# Designing a nanobody against a DUF4440 protein

An aspartate on a surface loop, with a second aspartate beside it, marks this site on a DUF4440 domain-containing protein from Bacteroidota. The binder is a nanobody. Every structure, and every gain, loss or tie described here, is a computational estimate rather than a measurement.

Target: MKKNKFLLLTFSLMVLAFMSCSESKPAAEPMEEPMEEVKAPDMAAIKTTIQEIENKFATATTNKDVDAVVAFYSDDAVSMSDDEPMVVGKEAIKKDIEEGMAKRKGDKITTFEVMGVYGSEDQVTETGKTIVKDKDGKVVYTGKYMAIWEKRNGEYLCIADISNADAPEKK

Starting nanobody: DVQLVESGGGLVQPGGSLRLSCAASESISGIFGLAWYRQGPGEQRELVAVIAFGGYTNYADSVKGRFTISRDNAKNMVYLLMSNLRPEDTAVYYCNRNSSGPWGQGTQVTVSS

Modelled complex:
Amino acid sequence: MKKNKFLLLTFSLMVLAFMSCSESKPAAEPMEEPMEEVKAPDMAAIKTTIQEIENKFATATTNKDVDAVVAFYSDDAVSMSDDEPMVVGKEAIKKDIEEGMAKRKGDKITTFEVMGVYGSEDQVTETGKTIVKDKDGKVVYTGKYMAIWEKRNGEYLCIADISNADAPEKK
Amino acid sequence: DVQLVESGGGLVQPGGSLRLSCAASESISGIFGLAWYRQGPGEQRELVAVIAFGGYTNYADSVKGRFTISRDNAKNMVYLLMSNLRPEDTAVYYCNRNSSGPWGQGTQVTVSS
């Protein structure tokens, strides 16, 4: 039985970068350092922004809106899902999403829950969870992902994601 | 933020080769992906090649097997090696991280007999 690539693609996202290393200057620096805090990223605001993006991503996925899902990716994005080769570039991702959506059976409701965000305002590493329910509210899939969001010309684009299911696929 | 400057274009005969360079104003080792685009006379700008994190690449169908994108993080450079050039490869070539710009000056490649 062939995998439903649509579910795998829509559940993919993100790894790495715990700590913002954008700390104020080392203790060895001259006493001329500003007394003000170094501008640390507002990670709570970033998490809210990423959750809003993920909500729109989940809606597009639920509606099988290929163009809307693809629009979240950068031209150079990489998508990594279990049991398939790495997908490189927005055009290849679009083809993969089209194939996955063509195989999707029944109406499904996708949600993405942001668990954590890390890094900087310009490049955000996200960890998250995926839950897919059928129209009756029964959970038919759970998974987890990591994604990297990069701010390009004022907008966050997904430049890399990786995901896998919590449980093995039944035949 | 990162300034990207293209170079290496020129006039070449069909079947010839060129290597385009894209110089970054700062380190690209933390930049996950870069791409080459081109715009021919009277045409819309199109994606030609991408190099993503880990060195993974993809190409437009029209250039597969003839063009090679690469990056050298130590030199802050991205390259496009173009082989077996054809007249339809005539364009201004740009490197960028985003298809919506901003765009640099580009570098002109002209393939004519």

Numbering runs sequentially along each chain, without an antibody scheme. The aspartates are the target's D75 and D76. Each candidate edits the running best, initially the starting nanobody, and is compared with it.

## CDR3 and CDR1

Problem: Would the S100R variant, edited in CDR3, be predicted to bind less well than the running best?

Solution: Yes, less well. The serine only grazes target N153, and with arginine the complex cannot be modelled reliably, so no contacts explain the loss.

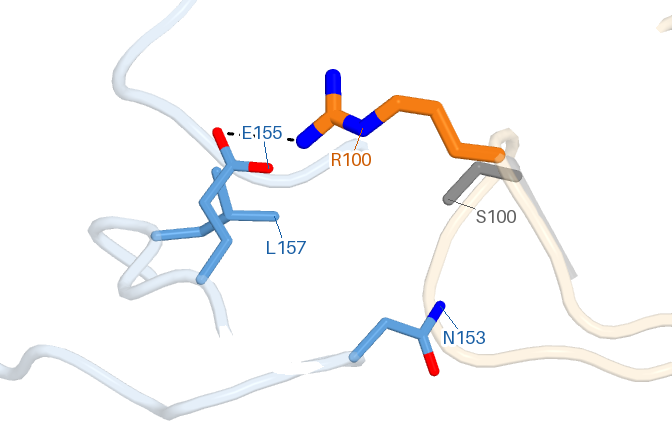
S100R near target N153, E155 and L157, with the old side chain gray, the new one orange and target residues blue. Throughout, dashed lines are the polar contacts of just the one model drawn; the text counts only contacts that most of the models share.

Problem: Is the L34F variant, edited in CDR1, a weaker or stronger partner in the model?

Solution: Stronger, it appears, and L34F joins the running best. Both side chains hardly reach target D76, while binder V50 loses its contact with D76 and binder F53 its contact with target A160. The contacts do not explain the gain; phenylalanine may support the binder's own structure.

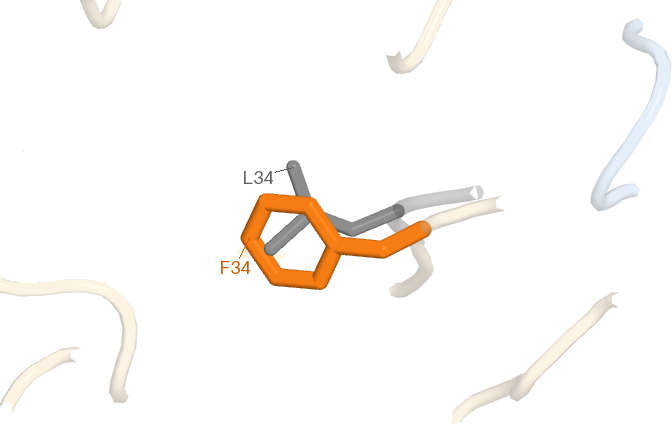
L34F, with no target residue near enough to be drawn.

Problem: Is G33N, in CDR1, expected to increase affinity?

Solution: No; a large decrease is expected. The glycine's backbone hydrogen-bonds to target D76, whereas asparagine yields no dependable binding geometry. Such a close approach may leave no room for a side chain.

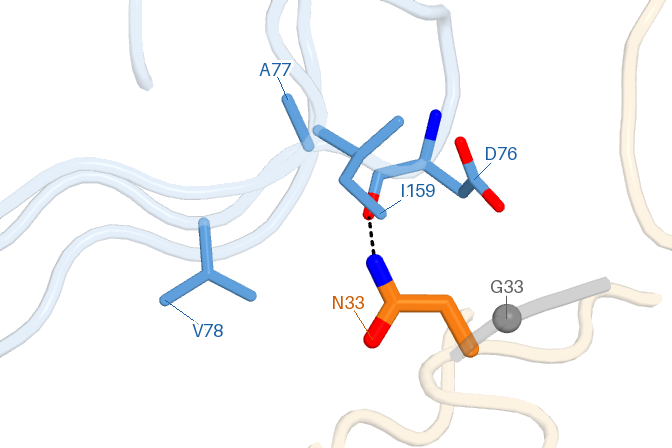
G33N beside target D76, A77, V78 and I159.

## CDR2 and CDR3

Problem: If you tried F53W in CDR2, what outcome would you anticipate?

Solution: Essentially no predicted change, so phenylalanine stays. It lies against target V78, M80 and M86. Tryptophan keeps the first two, and binder V50 regains target D76. Either ring seems to suit this hydrophobic patch.

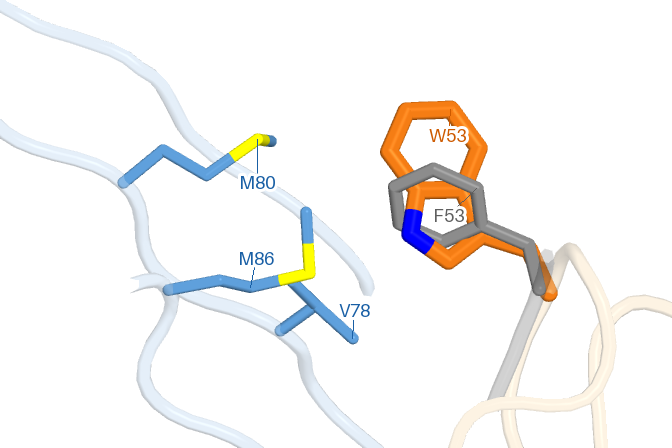
F53W with target V78, M80 and M86.

Problem: Would the S100A variant be predicted to bind less well than the running best?

Solution: No, about as well, and it is not kept. Alanine gives up the serine's faint contact with target N153, and binder S99 loses a hydrogen bond to target D75. Binder D1 gains contacts with target N153, and binder F32 with target Q123. The serine hydroxyl seems to contribute little.

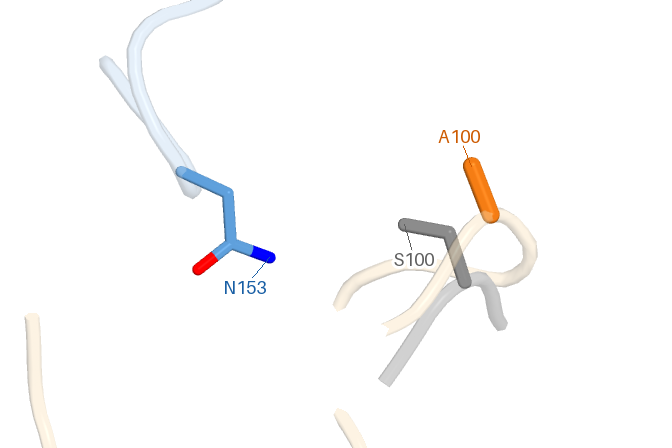
S100A next to target N153.

Problem: Is the variant combining N98D and S100R in CDR3 a weaker or stronger partner?

Solution: Stronger, by prediction, and both edits are carried forward. Where asparagine rested against target R152, aspartate forms a salt bridge with it and hydrogen-bonds to the backbone of target D75, despite the nearby negative charges of D75 and D76. The new arginine lies against target L157, near the like-charged K90. Since S100R alone fared worse, D98 may anchor the loop so that arginine can fit.

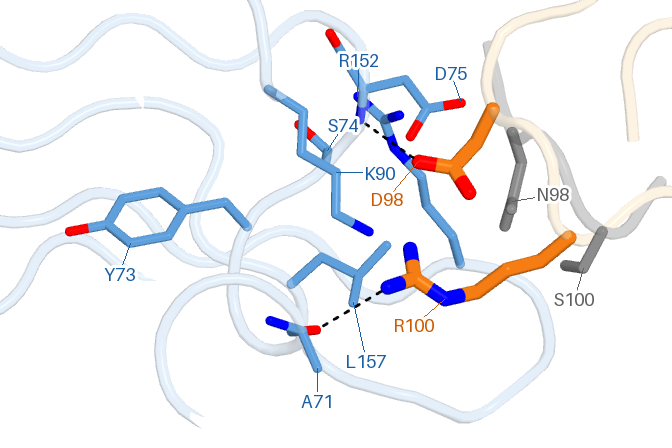
N98D and S100R among target A71, Y73, S74, D75, K90, R152 and L157.

## Around target D76 and V78

Problem: Is the reversion F34L expected to increase affinity?

Solution: No; a decrease is expected, so F34 stays. Again both residues merely brush target D76. The preference for phenylalanine persists with the edited CDR3, still unexplained by contacts.

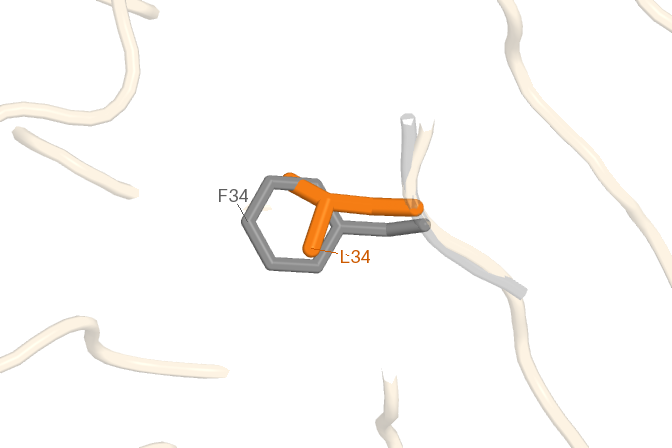
F34L, with no target residue within drawing range.

Problem: If you tried A52G in CDR2, what would you anticipate for binding?

Solution: A predicted decline. Alanine lightly touches target D76, V78 and V88. Glycine no longer reaches V88, although binder D98 gains contact with target S74. The methyl group may fill a small gap or steady the loop.

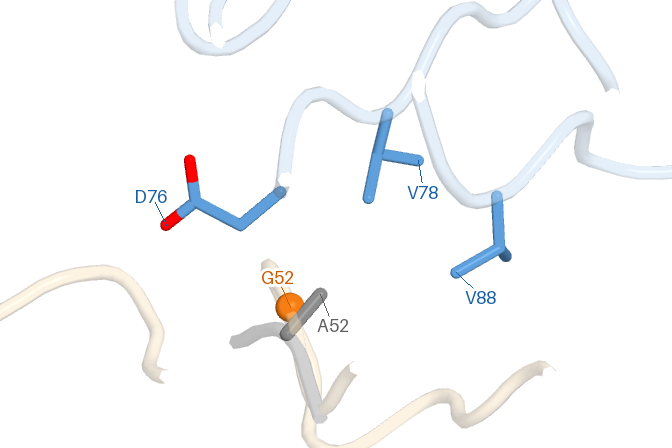
A52G near target D76, V78 and V88.

Problem: Would the A52Y variant be predicted to bind less well than the running best?

Solution: Yes, far less well. Alanine's light contacts give way to a complex that cannot be placed with confidence. Together with the glycine result, this suggests a space that fits a methyl group but not a ring.

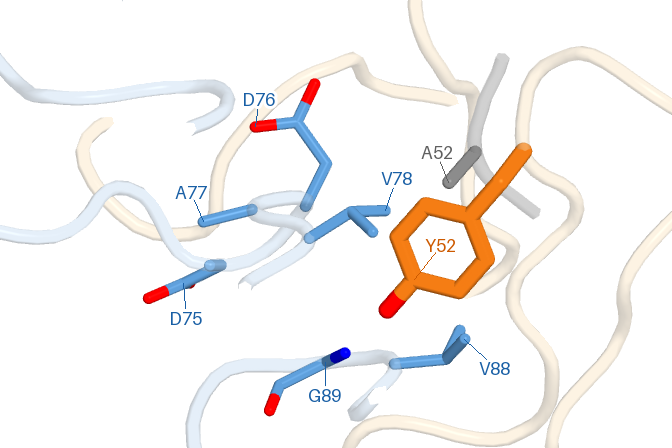
A52Y amid target D75, D76, A77, V78, V88 and G89.

Problem: Is the G33I variant a weaker or stronger partner in the model?

Solution: Much weaker, it appears. No reliable arrangement replaces the one in which glycine's backbone bonds to target D76. Polar and hydrophobic replacements fare alike, pointing to a need for glycine's small size or backbone flexibility.

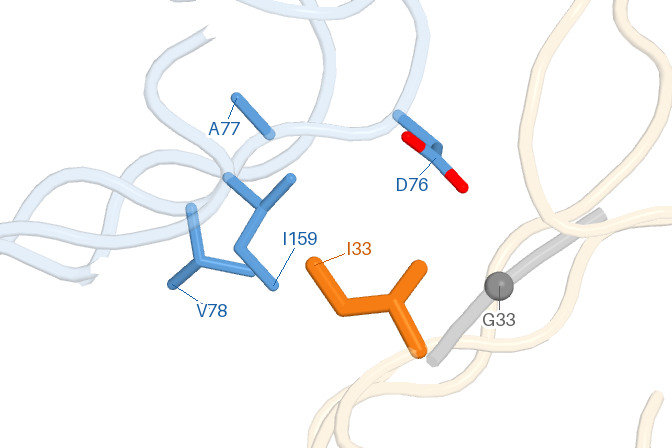
G33I beside target D76, A77, V78 and I159.

## Around target R152 and N153

Problem: Is G101Y, in CDR3, expected to increase affinity?

Solution: Yes, a large increase is expected, and G101Y enters the running best. Glycine offered a backbone hydrogen bond to target N153; tyrosine lies against both R152 and N153, whose flat side-chain groups suit an aromatic ring. The neighbours seem to settle too: binder R100 bonds to the backbone of target Y73, binder D98 meets target S74, and binder F32 meets target D76. Binder R97 no longer sits close to the like-charged R152.

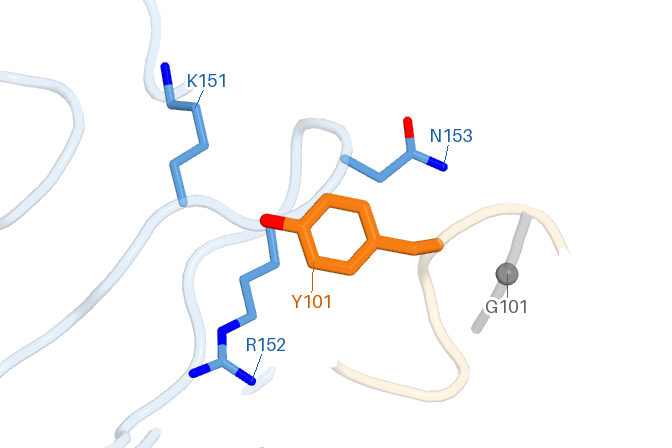
G101Y with target K151, R152 and N153.

Problem: If you tried F32Y in CDR1 together with R100V, what would you anticipate?

Solution: A predicted decline. Tyrosine keeps the phenylalanine's contact with target I159 but trades D76 and V78 for a hydrogen bond to Q123. Valine only rests on target R152, giving up arginine's salt bridge to D75, its hydrogen bonds to A71, Y73 and N153, and its contact with L157. Binder G33 and S99 also lose their bonds to the target's aspartates. Losing this polar network is a plausible cause, but neither edit is isolated.

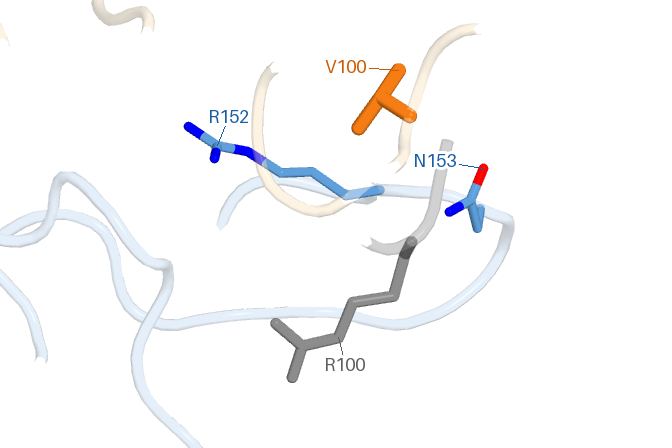
R100V near target R152 and N153, with the old binder laid onto the new pose.

Problem: Would reverting both R100S and Y101G be predicted to weaken binding?

Solution: Yes, greatly. Serine and glycine each hydrogen-bond to target N153, but arginine's network around target D75 and tyrosine's contact with target R152 disappear. Binder D98 remains, so it is evidently not enough without this pair.

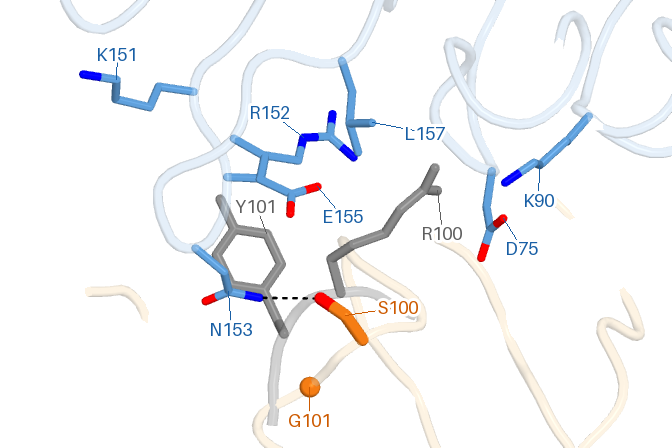
R100S and Y101G among target D75, K90, K151, R152, N153, E155 and L157.

## Around target V88

Problem: Is the variant combining F53W and Y56E in CDR2 a weaker or stronger partner?

Solution: Weaker, by prediction. Tryptophan holds no lasting contact where phenylalanine touched target V78. Glutamate still meets target M86 and V88, but a charge probably suits them less than tyrosine's ring. F53W was neutral earlier, which casts suspicion on Y56E, though the binder has changed since.

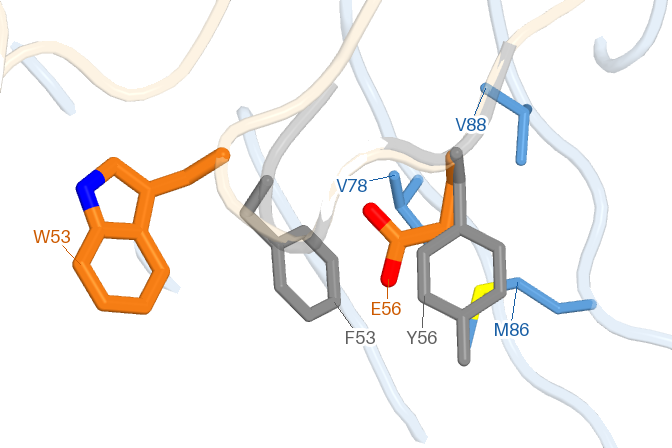
F53W and Y56E with target V78, M86 and V88.

Problem: Is N58L, in CDR2, expected to increase affinity?

Solution: No; a large decrease is expected. Asparagine touches target V88 and hydrogen-bonds to its backbone. Leucine spreads over target V88, G89 and A92 but cannot make that bond. The wider contact apparently does not compensate for leaving a backbone group unpartnered.

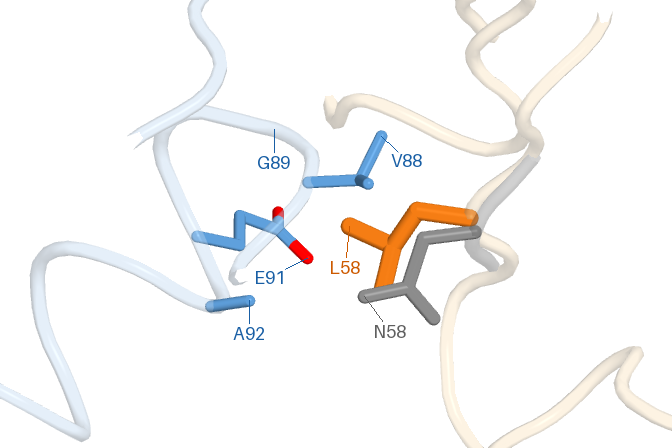
N58L near target V88, G89, E91 and A92.

## Between target D76 and R152

Problem: If you tried D98A, what would you anticipate for binding?

Solution: A steep predicted decline. Alanine touches target D76 and bonds to R152 through its own backbone, but the aspartate's salt bridge to R152 and hydrogen bond to D75 are gone. Binder S99 loses its backbone bond to target D75, and binder R100 its bonds to target A71 and Y73. This supports D98 as an anchor for the loop.

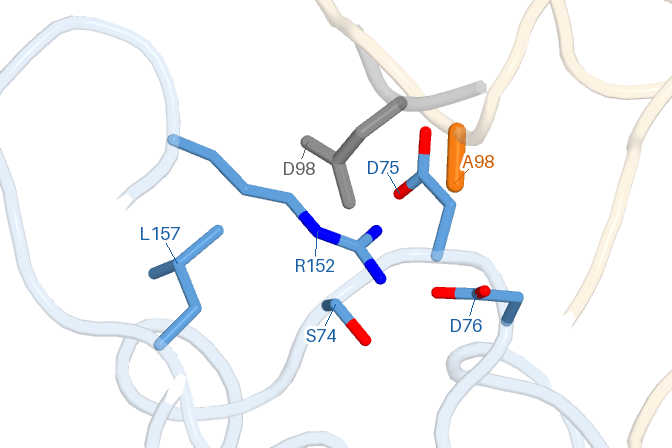
D98A among target S74, D75, D76, R152 and L157.

Problem: Would the F32N variant be predicted to bind less well than the running best?

Solution: No, about as well, so F32 stays. Asparagine exchanges the ring's contacts with target D76, V78 and I159 for a hydrogen bond to E150. Binder A52 gains contact with target D76, and binder Y101 bonds to the backbone of target N153. These gains may offset the lost packing.

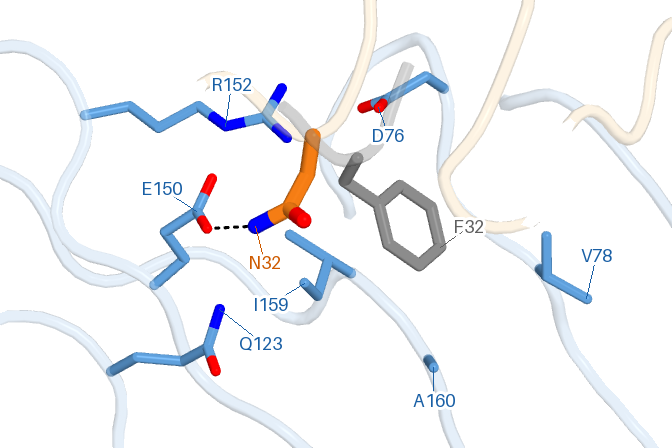
F32N among target D76, V78, Q123, E150, R152, I159 and A160.

## What the target wants

The best design overall carries L34F, N98D, S100R and G101Y. It is predicted to bind far better than the start, with a confidently modelled interface.

Final nanobody: DVQLVESGGGLVQPGGSLRLSCAASESISGIFGFAWYRQGPGEQRELVAVIAFGGYTNYADSVKGRFTISRDNAKNMVYLLMSNLRPEDTAVYYCNRDSRYPWGQGTQVTVSS

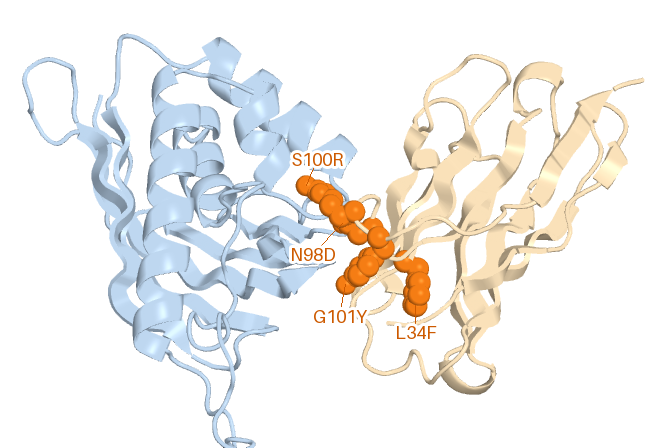
The final complex, target pale blue and binder pale orange, with side chains that differ from the start as orange spheres.

The predictions favor a CDR3 that engages both D75 and R152 of the target. Binder D98 supplies an acid for R152, Y101 lays a ring against R152 and N153, and R100, when accompanied by D98, reaches D75 and nearby backbone. Binder Y37 and S99 also hydrogen-bond to D75, though neither is varied here.

Elsewhere on the binder, they favor glycine at 33 and alanine at 52 beside target D76, asparagine at 58 for the backbone of target V88, and phenylalanine at 34, perhaps for internal support. Aromatic residues at 53 and 56 cover the target's hydrophobic V78, M86 and V88, while position 32 accepts phenylalanine or asparagine.

They argue against a side chain at 33, a bulky ring or glycine at 52, removing the acid at 98, trading the hydrogen bond at 58 for hydrophobic contact and, less certainly, a negative charge at 56.